The starting design was an antibody Fv, a VH and a VL domain that bound together through their loops. Its target was an output domain-containing protein from *Nitrosopumilus*, sequenced from an uncultured archaeon. Every structure and every outcome described here was computed by a predictive model, and none has been tested at the bench.

Target sequence: MLPDINKVKKALVSLALEESLLEIGGSKLLHDVFRILYEKFQSYLPDCYDHPEYLRGVFSELDSGTADVFLESINEKLEEFAYQKPIGEFLLKISKIKCKVI
Starting design, VH and VL: VH: QVQLPESGPRLVKPSETLSLTCSVSGESITIENGSLTWIRQHPGKGLEWIGNIPSPDNIKYSPSLKTRLTISIDTSKNQFYLRLNSATAADTAVYYCARNKGNSSSSSSRSRLKAVWGQGTTVTVSS VL: DIVMTQSPLSLPVTPGEPASISCRSSQSRGLLHGGLFVDWYLQKPGQSPQLLIYLGSYRLSGVPDRFSGSGSGTYFTLKISRVEAEDVGVYYCMQADPNGRTFGQGTKVEIK

Predicted starting complex, target first:
């Protein structure tokens, strides 16, 4: 049975998001983001891979400095994988989403 | 107050399609304001998640039911649907509709989650 | 595919005493966020289930503060600090993963 390549990319992106949040603000920030996703979208961190628009809710609830550092950290962690089209497209989408949030 | 009455045939013959409707009253279904979920409970057993719609283009299905299962929503009718093809006796259960809704307007602190379940509807699959 | 195993399956309690229900996941959801994807439900006799605790530890509005949730890795706990008669029913844990949701088999809490 061949592995589901989309599941692998989903897990990779999910880990990058989680590690970024833990490095920036520890368990407290991670839990805050989990609560935002759950309460606004009934969704979880891995769902952001297929639904990058959920991160708009995250970026808008974080203070602007934290949101900037979060985006930078995501880009750094996924940089080596950005050659893969779905990952590169994800990074582009979340950058556009962040730019639209004041 | 929000209510989620479930409706549909109570008796389904084997191999036929089990079809249920969840009619949402007391508020409008919107993509920004929550999700809708189907859960079932077999006689004398625990809860089993069937699937949900966090948004119209993000439908999730139980892996064990996915090949037979269709979940859909009609926001103009404020209704949420379940179709389970090729029914068997193992599909006999109480079927629940549930809605989780985040606060539509963010105040000074946090959105508050509201979670509502229907009363459940019993479906028997029997010849 | 995750299996959630609850313990105990039956929990007789005396009103006023504490109660503890555990739930174990067959898979770690990763080192960093295992317990954060666990929700707890109560189904009172003759009623539909209701959400009590989400994301491991957040109480739904209206849920008494005698209910608390915790856990990490693959092991999660719901505690009731002082059981009331109205707390009887079947408690379910549920874990979300990218592909779906899985309930535990339930813990029946009853007065005795």
């Amino acid at each position: 049975m061949l592995p589901d390549i989309n599941k692998v990319k989903k897990a990779l992106v999910s880990l990058a998001l989680e590690e970024s949040l833990l490095e920036i603000g520890g368990s407290k920030l991670l839990h805050d983001v989990f609560r935002i996703l759950y309460e606004k979208f009934q969704s979880y961190l891995p769902d952001c891979y297929d639904h990058p628009e959920y991160l708009r809710g995250v970026f808008s609830e974080l203070d602007s400095g934290t949101a900037d550092v979060f985006l930078e950290s995501i880009n750094e962690k996924l940089e080596e994988f950005a050659y893969q089209k779905p990952i590169g497209e994800f990074l582009l989408k979340i950058s556009k989403i962040k730019c639209k949030v004041i | 107050q929000v209510q989620l009455p479930e409706s549909g045939p109570r008796l389904v013959k084997p191999s036929e399609t089990l079809s249920l409707t969840c009619s949402v009253s007391g508020e409008s279904i919107t993509i920004e304001n929550g999700s809708l979920t189907w859960i079932r409970q077999h006689p004398g057993k625990g809860l089993e998640w069937i699937g949900n719609i966090p948004s119209p283009d993000n439908i999730k299905y139980s892996p064990s039911l996915k090949t037979r299962l269709t979940i859909s929503i009609d926001t103009s009718k404020n209704q949420f649907y379940l179709r389970l093809n090729s029914a068997t006796a193992a599909d006999t259960a109480v079927y629940y509709c549930a809605r989780n809704k985040g606060n539509s307007s963010s105040s000074s602190s946090r959105s508050r989650l509201k979670a509502v379940w229907g009363q459940g509807t019993t479906v028997t699959v029997s010849s | 595919d995750i299996v959630m195993t609850q313990s105990p399956l039956s929990l007789p309690v005396t009103p006023g005493e504490p109660a503890s229900i555990s739930c174990r996941s067959s898979q770690s959801r990763g080192l960093l966020h295992g317990g954060l994807f666990v929700d707890w439900y109560l189904q009172k006799p003759g009623q539909s289930p209701q959400l009590l605790i989400y994301l491991g530890s957040y109480r739904l509005s209206g849920v008494p503060d005698r209910f608390s949730g915790s856990g990490s890795g693959t092991y999660f706990t719901l505690k009731i600090s002082r059981v009331e008669a109205e707390d009887v029913g079947v408690y379910y844990c549920m874990q979300a993963d990218p592909n779906g949701r899985t309930f535990g088999q339930g813990t029946k809490v009853e007065i005795k």

Residues were numbered sequentially along each chain, not by an antibody scheme. The predicted site on the target was mostly helical, with a short loop stretch around Gln42 to Tyr44 and another loop residue at His51. It mixed greasy and aromatic residues (Leu22, Phe34, Tyr38) with charged ones (Glu18, Arg35, Glu39, Asp47).

The VL covered the helices. Its Leu32 and His33 met target Glu18, its Phe37 lay against target Phe34 and Tyr44, and its Tyr54 and Leu55 sat over target Arg35, Tyr38 and Glu39. The VH reached the other side: Asn58 met target His51 and Tyr54, Lys60 formed a salt bridge with target Asp47, and the long CDR-H3 ran along target Tyr38, Glu39 and Gln42.

Each candidate below was compared with the best design so far, called the baseline. A candidate predicted to be better became the new baseline; otherwise the baseline stayed.

## Candidate 1: VH serine 111 to aspartate

Put simply, replacing VH serine 111 with aspartate was predicted to make this binder stick to the target just about as before, so the baseline stayed. Ser111 sat in CDR-H3 and only grazed target Glu39. Asp111 made no steady contact at all. A side chain that contributed so little probably left little to lose.

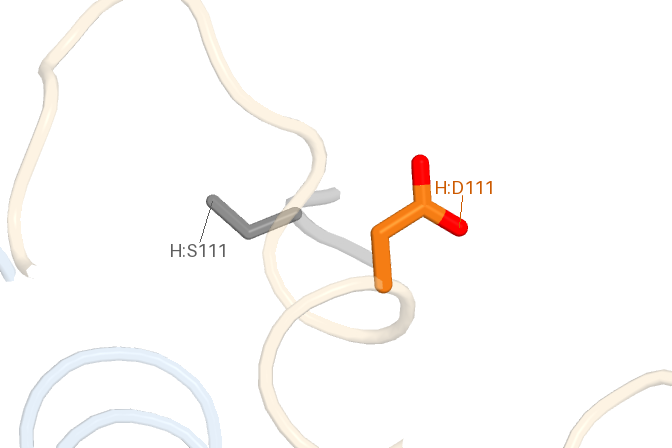
VH serine 111 to aspartate, with the old binder laid onto the new pose, the old side chain in gray and the new one in orange; no target residue is close enough to be drawn. In every panel, a dashed line is a polar contact in that particular model; only those that persist from model to model count as bonds in the text.

## Candidate 2: VL tyrosine 54 to arginine

In terms of binding, VL tyrosine 54 to arginine was predicted to be a step backward from the baseline, which was kept. Tyr54 was a framework residue, yet it lay against target Tyr38 and Glu39 and hydrogen-bonded to target Arg35 and Glu39. With Arg54 the model gave no trustworthy arrangement, so new contacts could not be read. Arginine lacks the aromatic ring, and its positive charge may have suited target Arg35 poorly.

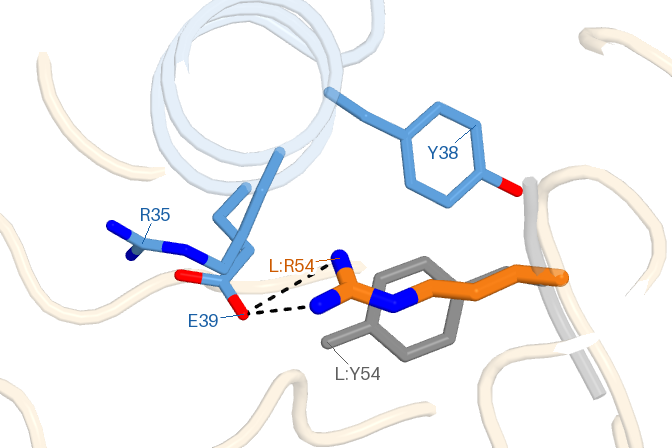
VL tyrosine 54 to arginine, shown with target Arg35, Tyr38 and Glu39.

## Candidate 3: VL proline 98 to glutamine

Predicted binding under VL proline 98 to glutamine was greatly improved, and this candidate became the new baseline. Residue 98 sat in CDR-L3 against target Pro46, and Gln98 kept that contact. Elsewhere, VH Lys60 no longer sat close to target Lys10, a pairing of like charges. Relief of that repulsion may have helped, but the contacts do not account for so large a gain.

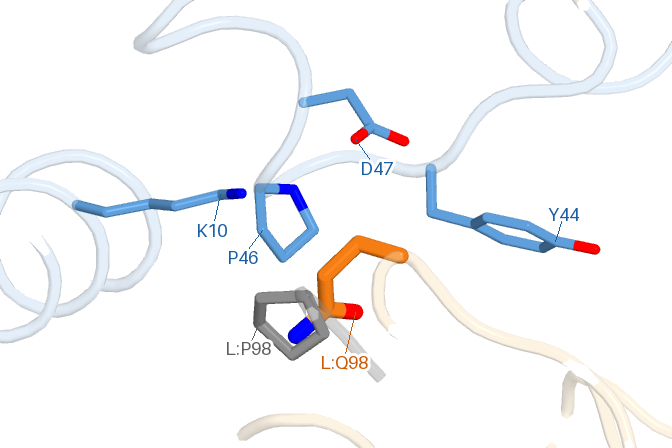
VL proline 98 to glutamine, shown with target Lys10, Tyr44, Pro46 and Asp47.

## Candidate 4: VL aspartate 97 to leucine

The replacement of VL aspartate 97 with leucine was predicted to hurt binding, and the baseline stayed. Asp97, next to the new Gln98 in CDR-L3, only brushed target Tyr44, and Leu97 touched nothing steadily. Meanwhile VH Lys60 came back near target Lys10, and VH Asn100 exchanged its hydrogen bond to target Gln42 for one made through its own backbone. The greasy leucine probably gained nothing because it found no greasy partner.

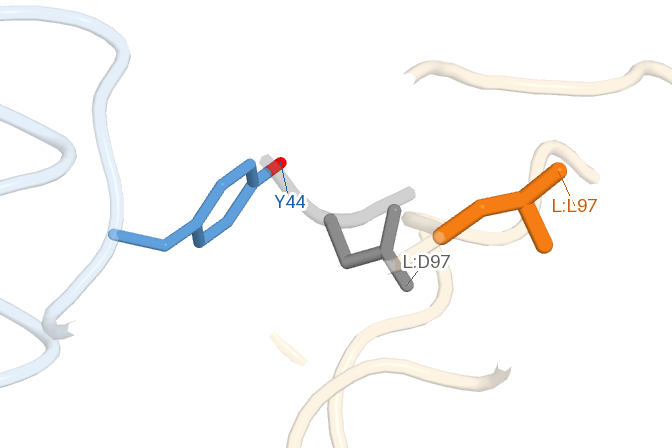
VL aspartate 97 to leucine, shown with target Tyr44.

## Candidate 5: VL phenylalanine 37 to valine

The candidate carrying VL phenylalanine 37 to valine was compared with the baseline, and its predicted binding was judged worse; the baseline was retained. Phe37, in CDR-L1, lay against target Phe34 and Tyr44. Val37 kept only Tyr44. Two neighbors also lost contacts: VL His33 with target Phe34, and VL Leu36 with target His31. Valine was likely too small to fill the space between the two target rings.

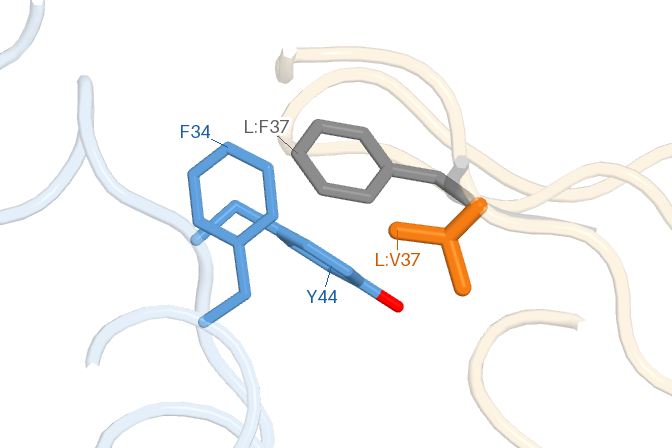
VL phenylalanine 37 to valine, shown with target Phe34 and Tyr44.

## Candidate 6: VL histidine 33 to asparagine

VL histidine 33 to asparagine, set against the baseline, was predicted to be worse, and the baseline stayed. His33, also in CDR-L1, lay against target Glu18, Leu30 and Phe34, while its backbone hydrogen-bonded to Glu18. Asn33 held no steady contact. Asparagine is smaller and has no ring, which may be why it could not replace histidine's broad contact.

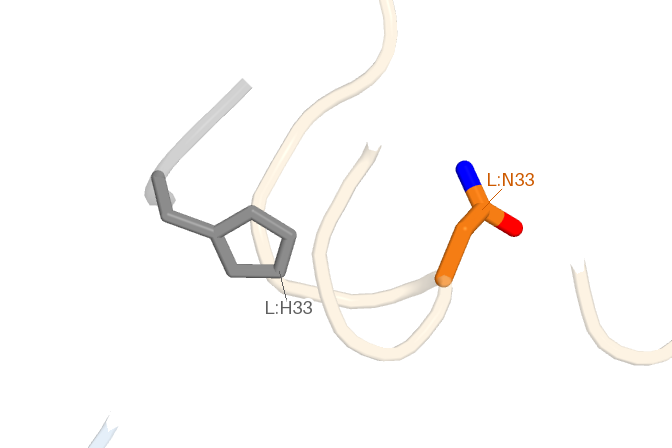
VL histidine 33 to asparagine, with the old binder laid onto the new pose; no target residue is close enough to be drawn.

## Candidate 7: VH asparagine 100 to tyrosine, VH glycine 102 to tyrosine, VL glycine 34 to tyrosine

Put simply, these three replacements together were predicted to make the binder stick to the target more tightly, and the triple became the new baseline.

In CDR-H3, Asn100 had both touched and hydrogen-bonded to target Gln42; Tyr100 kept the touch but not the bond. Gly102 had shared a backbone-to-backbone hydrogen bond with target Glu39. Tyr102 instead lay against target Glu39 and Lys40 and hydrogen-bonded to Glu61. In CDR-L1, Gly34 had met nothing, whereas Tyr34 covered target Glu18, Leu22, Leu30 and Phe34.

The whole binder shifted, and VL Leu32, His33 and Leu36 each lost a contact. The added aromatic surface probably outweighed those losses, though the three tyrosines were never tested apart.

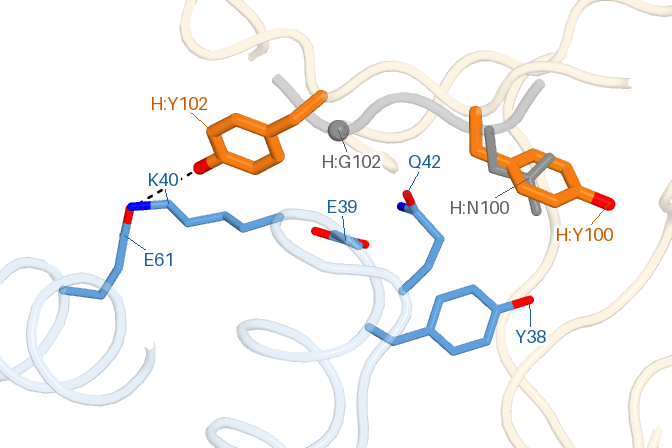
VH asparagine 100 to tyrosine and VH glycine 102 to tyrosine, shown with target Tyr38, Glu39, Lys40, Gln42 and Glu61.

## Candidate 8: VL tyrosine 54 to methionine, VL leucine 55 to glutamate, VL alanine 96 to leucine

In terms of binding, this trio was predicted to be a step backward from the baseline, which stayed. Met54 still covered target Tyr38 and Glu39 but lost tyrosine's hydrogen bond to Glu39. Leu55, in CDR-L2, had lain against target Phe34, Arg35 and Tyr38. Glu55 gained a salt bridge with Arg35 but also sat near Glu39, acid beside acid. In CDR-L3, Leu96 made more contact than alanine had, reaching target Tyr38, Gln42 and Tyr44.

The binder shifted again, and VH Lys60 lost its salt bridge with target Asp47. Lost polar and charged pairings may have outweighed the new contacts, but no single replacement can be blamed.

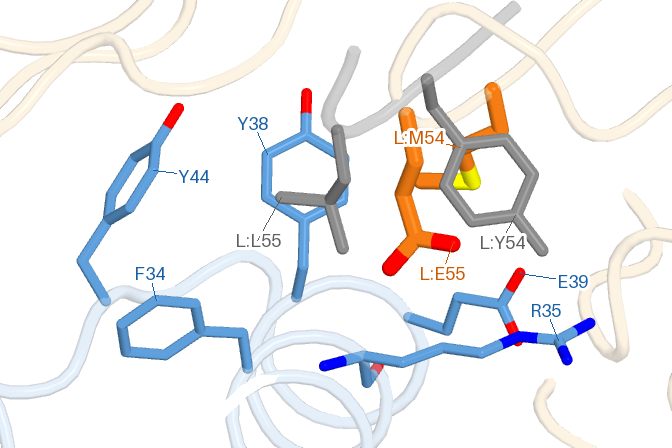
VL tyrosine 54 to methionine and VL leucine 55 to glutamate, shown with target Phe34, Arg35, Tyr38, Glu39 and Tyr44.

## Candidate 9: VH serine 35 to alanine, VL leucine 32 to serine, VL glycine 35 to methionine

Predicted binding under these three replacements was preserved, about level with the baseline, which was kept. In CDR-H1, Ala35 settled against target Gln42, which Ser35 had only grazed. In CDR-L1, Leu32 had lain against target Ser14 and Pro46, while Ser32 merely skimmed Glu18. Its neighbor Met35 reached target Phe34, where Gly35 had touched nothing. Greasy contact lost at 32 was perhaps repaid at 35.

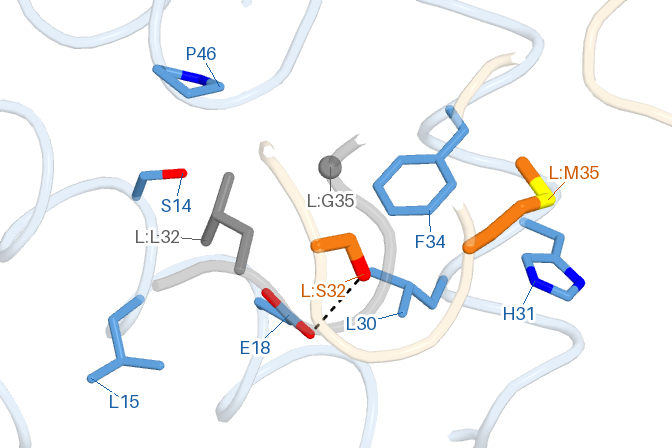
VL leucine 32 to serine and VL glycine 35 to methionine, shown with target Ser14, Leu15, Glu18, Leu30, His31, Phe34 and Pro46.

## Candidate 10: VL aspartate 39 to phenylalanine, VL tyrosine 58 to leucine, VL aspartate 97 to tryptophan

This set of replacements was predicted to hurt binding badly, and the baseline stayed. Asp39, in CDR-L1, had hydrogen-bonded to target Tyr38; Phe39 kept contact with Tyr38 but could not make that bond through its side chain. In CDR-L2, Leu58 still covered target Arg35, as Tyr58 had. Trp97 found no steady contact. The loss of a polar partner for Tyr38 may have contributed, though the three changes cannot be separated.

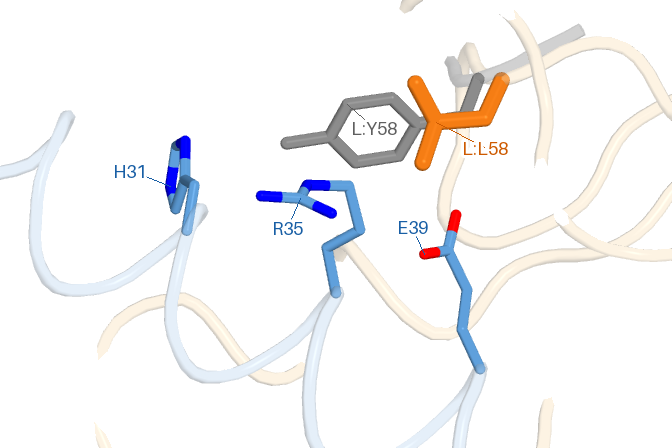
VL tyrosine 58 to leucine, shown with target His31, Arg35 and Glu39.

## Candidate 11: VH asparagine 103 to serine, VL leucine 32 to serine, VL glycine 35 to methionine

This candidate was compared with the baseline, and its predicted binding was judged about equivalent, so the baseline did not change. VH residue 103, in CDR-H3, touched nothing steadily before or after. Ser32 gave up leucine's contacts with target Ser14 and Pro46 but hydrogen-bonded to Glu18, and Met35 lay against target His31 and Phe34. As a plausible reading, the new VL contacts again made up for the lost leucine.

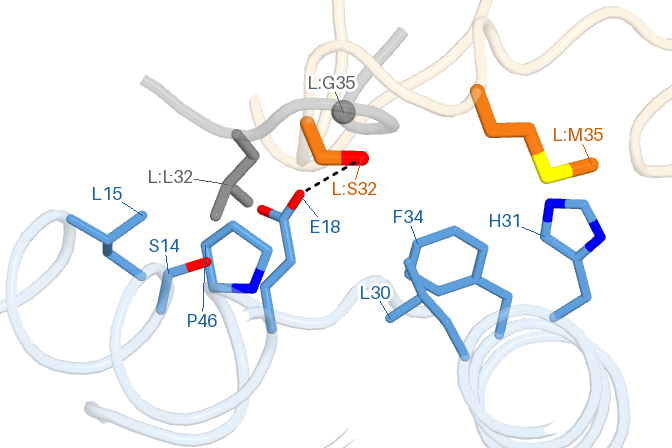
VL leucine 32 to serine and VL glycine 35 to methionine, shown with target Ser14, Leu15, Glu18, Leu30, His31, Phe34 and Pro46.

## Candidate 12: VH tyrosine 100 to glutamine, VH serine 111 to tryptophan, VL tyrosine 54 to aspartate

This trio, set against the baseline, was predicted to be far worse, and the baseline stayed. Before the change, VH Tyr100 lay against target Gln42, VH Ser111 grazed Arg35 and Glu39, and VL Tyr54 covered Tyr38 and Glu39 with a hydrogen bond to Glu39. The model settled on no reliable arrangement for the new side chains, so their contacts remain unknown. Two aromatic rings were lost from the interface, a likely but unproven part of the cause.

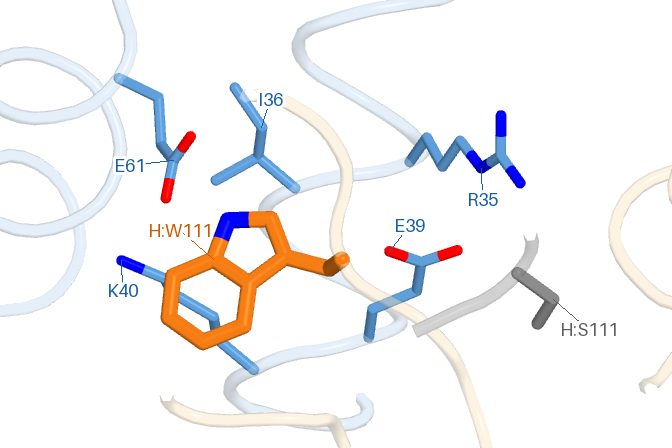
VH serine 111 to tryptophan, with the variant laid onto the earlier design's pose, shown with target Arg35, Ile36, Glu39, Lys40 and Glu61.

## Candidate 13: VH arginine 112 to lysine, VL tyrosine 34 to tryptophan, VL alanine 96 to aspartate

Put simply, these replacements were predicted to make the binder stick to the target less tightly, and the baseline was kept. VH Arg112, in CDR-H3, had formed a salt bridge with target Glu61; Lys112 only grazed Glu39 and Glu61. VL Trp34 held target Phe34 and met Pro46, but gave up Glu18, Leu22 and Leu30. VL Asp96 gained a hydrogen bond to target Tyr44. That gain probably did not cover the lost salt bridge and narrower CDR-L1 contact.

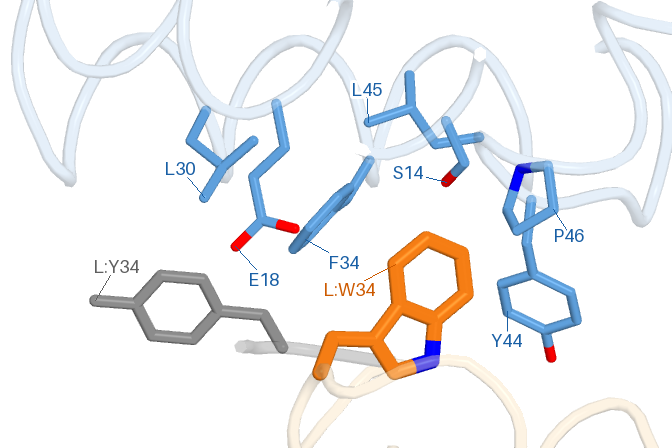
VL tyrosine 34 to tryptophan, shown with target Ser14, Glu18, Leu30, Phe34, Tyr44, Leu45 and Pro46.

## Candidate 14: VH leucine 113 to tyrosine, VL leucine 32 to threonine, VL arginine 101 to histidine

In terms of binding, this combination was predicted to be a step backward from the baseline, which stayed. VH Tyr113, in CDR-H3, kept leucine's contacts with target Tyr38 and Glu39 and added a hydrogen bond to Gln42. VL Thr32 lost leucine's contacts with target Ser14 and Pro46. VL His101, in CDR-L3, grazed only Tyr44, where arginine had also grazed Gln42. Several contacts appeared elsewhere, so the contacts do not clearly explain the decline.

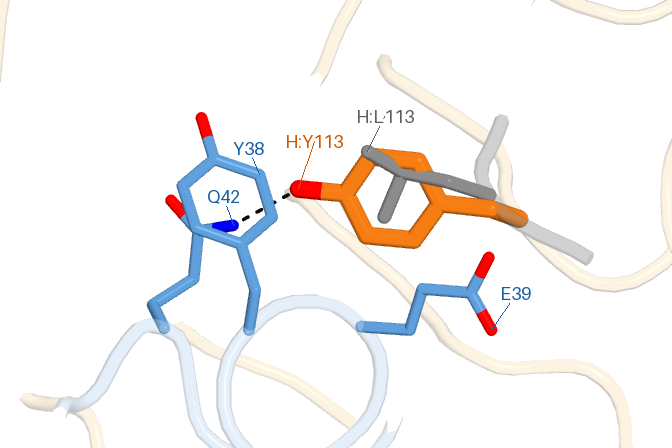
VH leucine 113 to tyrosine, shown with target Tyr38, Glu39 and Gln42.

## Candidate 15: VH asparagine 58 to glutamate, VH lysine 60 to phenylalanine, VH arginine 112 to asparagine

Predicted binding under these three replacements was severely impaired, and the baseline stayed. In CDR-H2, Asn58 had touched target His51 and hydrogen-bonded to Tyr54; Glu58 sat against Glu53, another acid. Phe60 touched target Asp47 and His51 but ended the salt bridge that Lys60 had made with Asp47. In CDR-H3, Asn112 lost arginine's salt bridge with Glu61. The binder also shifted. Removing two positive charges and adding a negative one probably suited this acidic patch poorly.

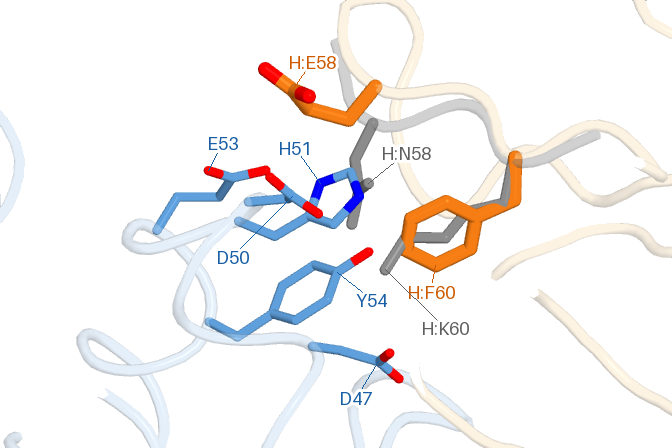
VH asparagine 58 to glutamate and VH lysine 60 to phenylalanine, with the old binder laid onto the new pose, shown with target Asp47, Asp50, His51, Glu53 and Tyr54.

## The final design

The overall best was the baseline set by candidate 7: the starting design with VL glutamine 98 and tyrosines at VH 100, VH 102 and VL 34. It was predicted to bind far better than the start, with moderate confidence in its modelled interface.

Final design, VH and VL: VH: QVQLPESGPRLVKPSETLSLTCSVSGESITIENGSLTWIRQHPGKGLEWIGNIPSPDNIKYSPSLKTRLTISIDTSKNQFYLRLNSATAADTAVYYCARYKYNSSSSSSRSRLKAVWGQGTTVTVSS VL: DIVMTQSPLSLPVTPGEPASISCRSSQSRGLLHYGLFVDWYLQKPGQSPQLLIYLGSYRLSGVPDRFSGSGSGTYFTLKISRVEAEDVGVYYCMQADQNGRTFGQGTKVEIK

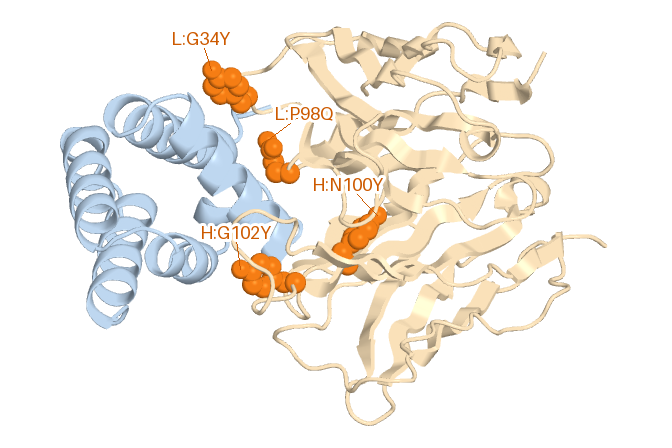
The whole final complex, with the target in pale blue, the binder in pale orange, and the side chains that differ from the start as orange spheres.

## What this target wants from a binder

The predictions favored a VL that covered the target's helices with rings and greasy side chains. The clearest evidence came from single replacements: VL Phe37 and His33 outperformed smaller side chains, and VL Tyr54 outperformed arginine. Methionine and aspartate at 54 also appeared only in losing groups. VL Gln98 was strongly favored over proline, for reasons the contacts left mostly open. VL Asp97 was worth keeping despite its slight contact, since leucine alone did worse and tryptophan featured in a losing group.

Tyrosines at VH 100, VH 102 and VL 34 were favored as a set, with their separate shares unknown. VL Asp39, a hydrogen-bonding partner for target Tyr38, and VL Leu55, set over target Phe34, Arg35 and Tyr38, were replaced only in losing groups, so the case for keeping them is suggestive.

On the VH side, the predictions leaned toward positive charge facing target acids: Lys60 toward Asp47, and Arg112 toward Glu61. Asn58 suited its place near target His51 and Tyr54. Here too the evidence came from grouped changes. New acids near target Glu39 or Glu53 were best avoided, with the same caution.

Some positions looked forgiving. VH Ser111 accepted aspartate, and VL Leu32 accepted serine when methionine stood at VL 35. Neither result promises that other side chains would fit there.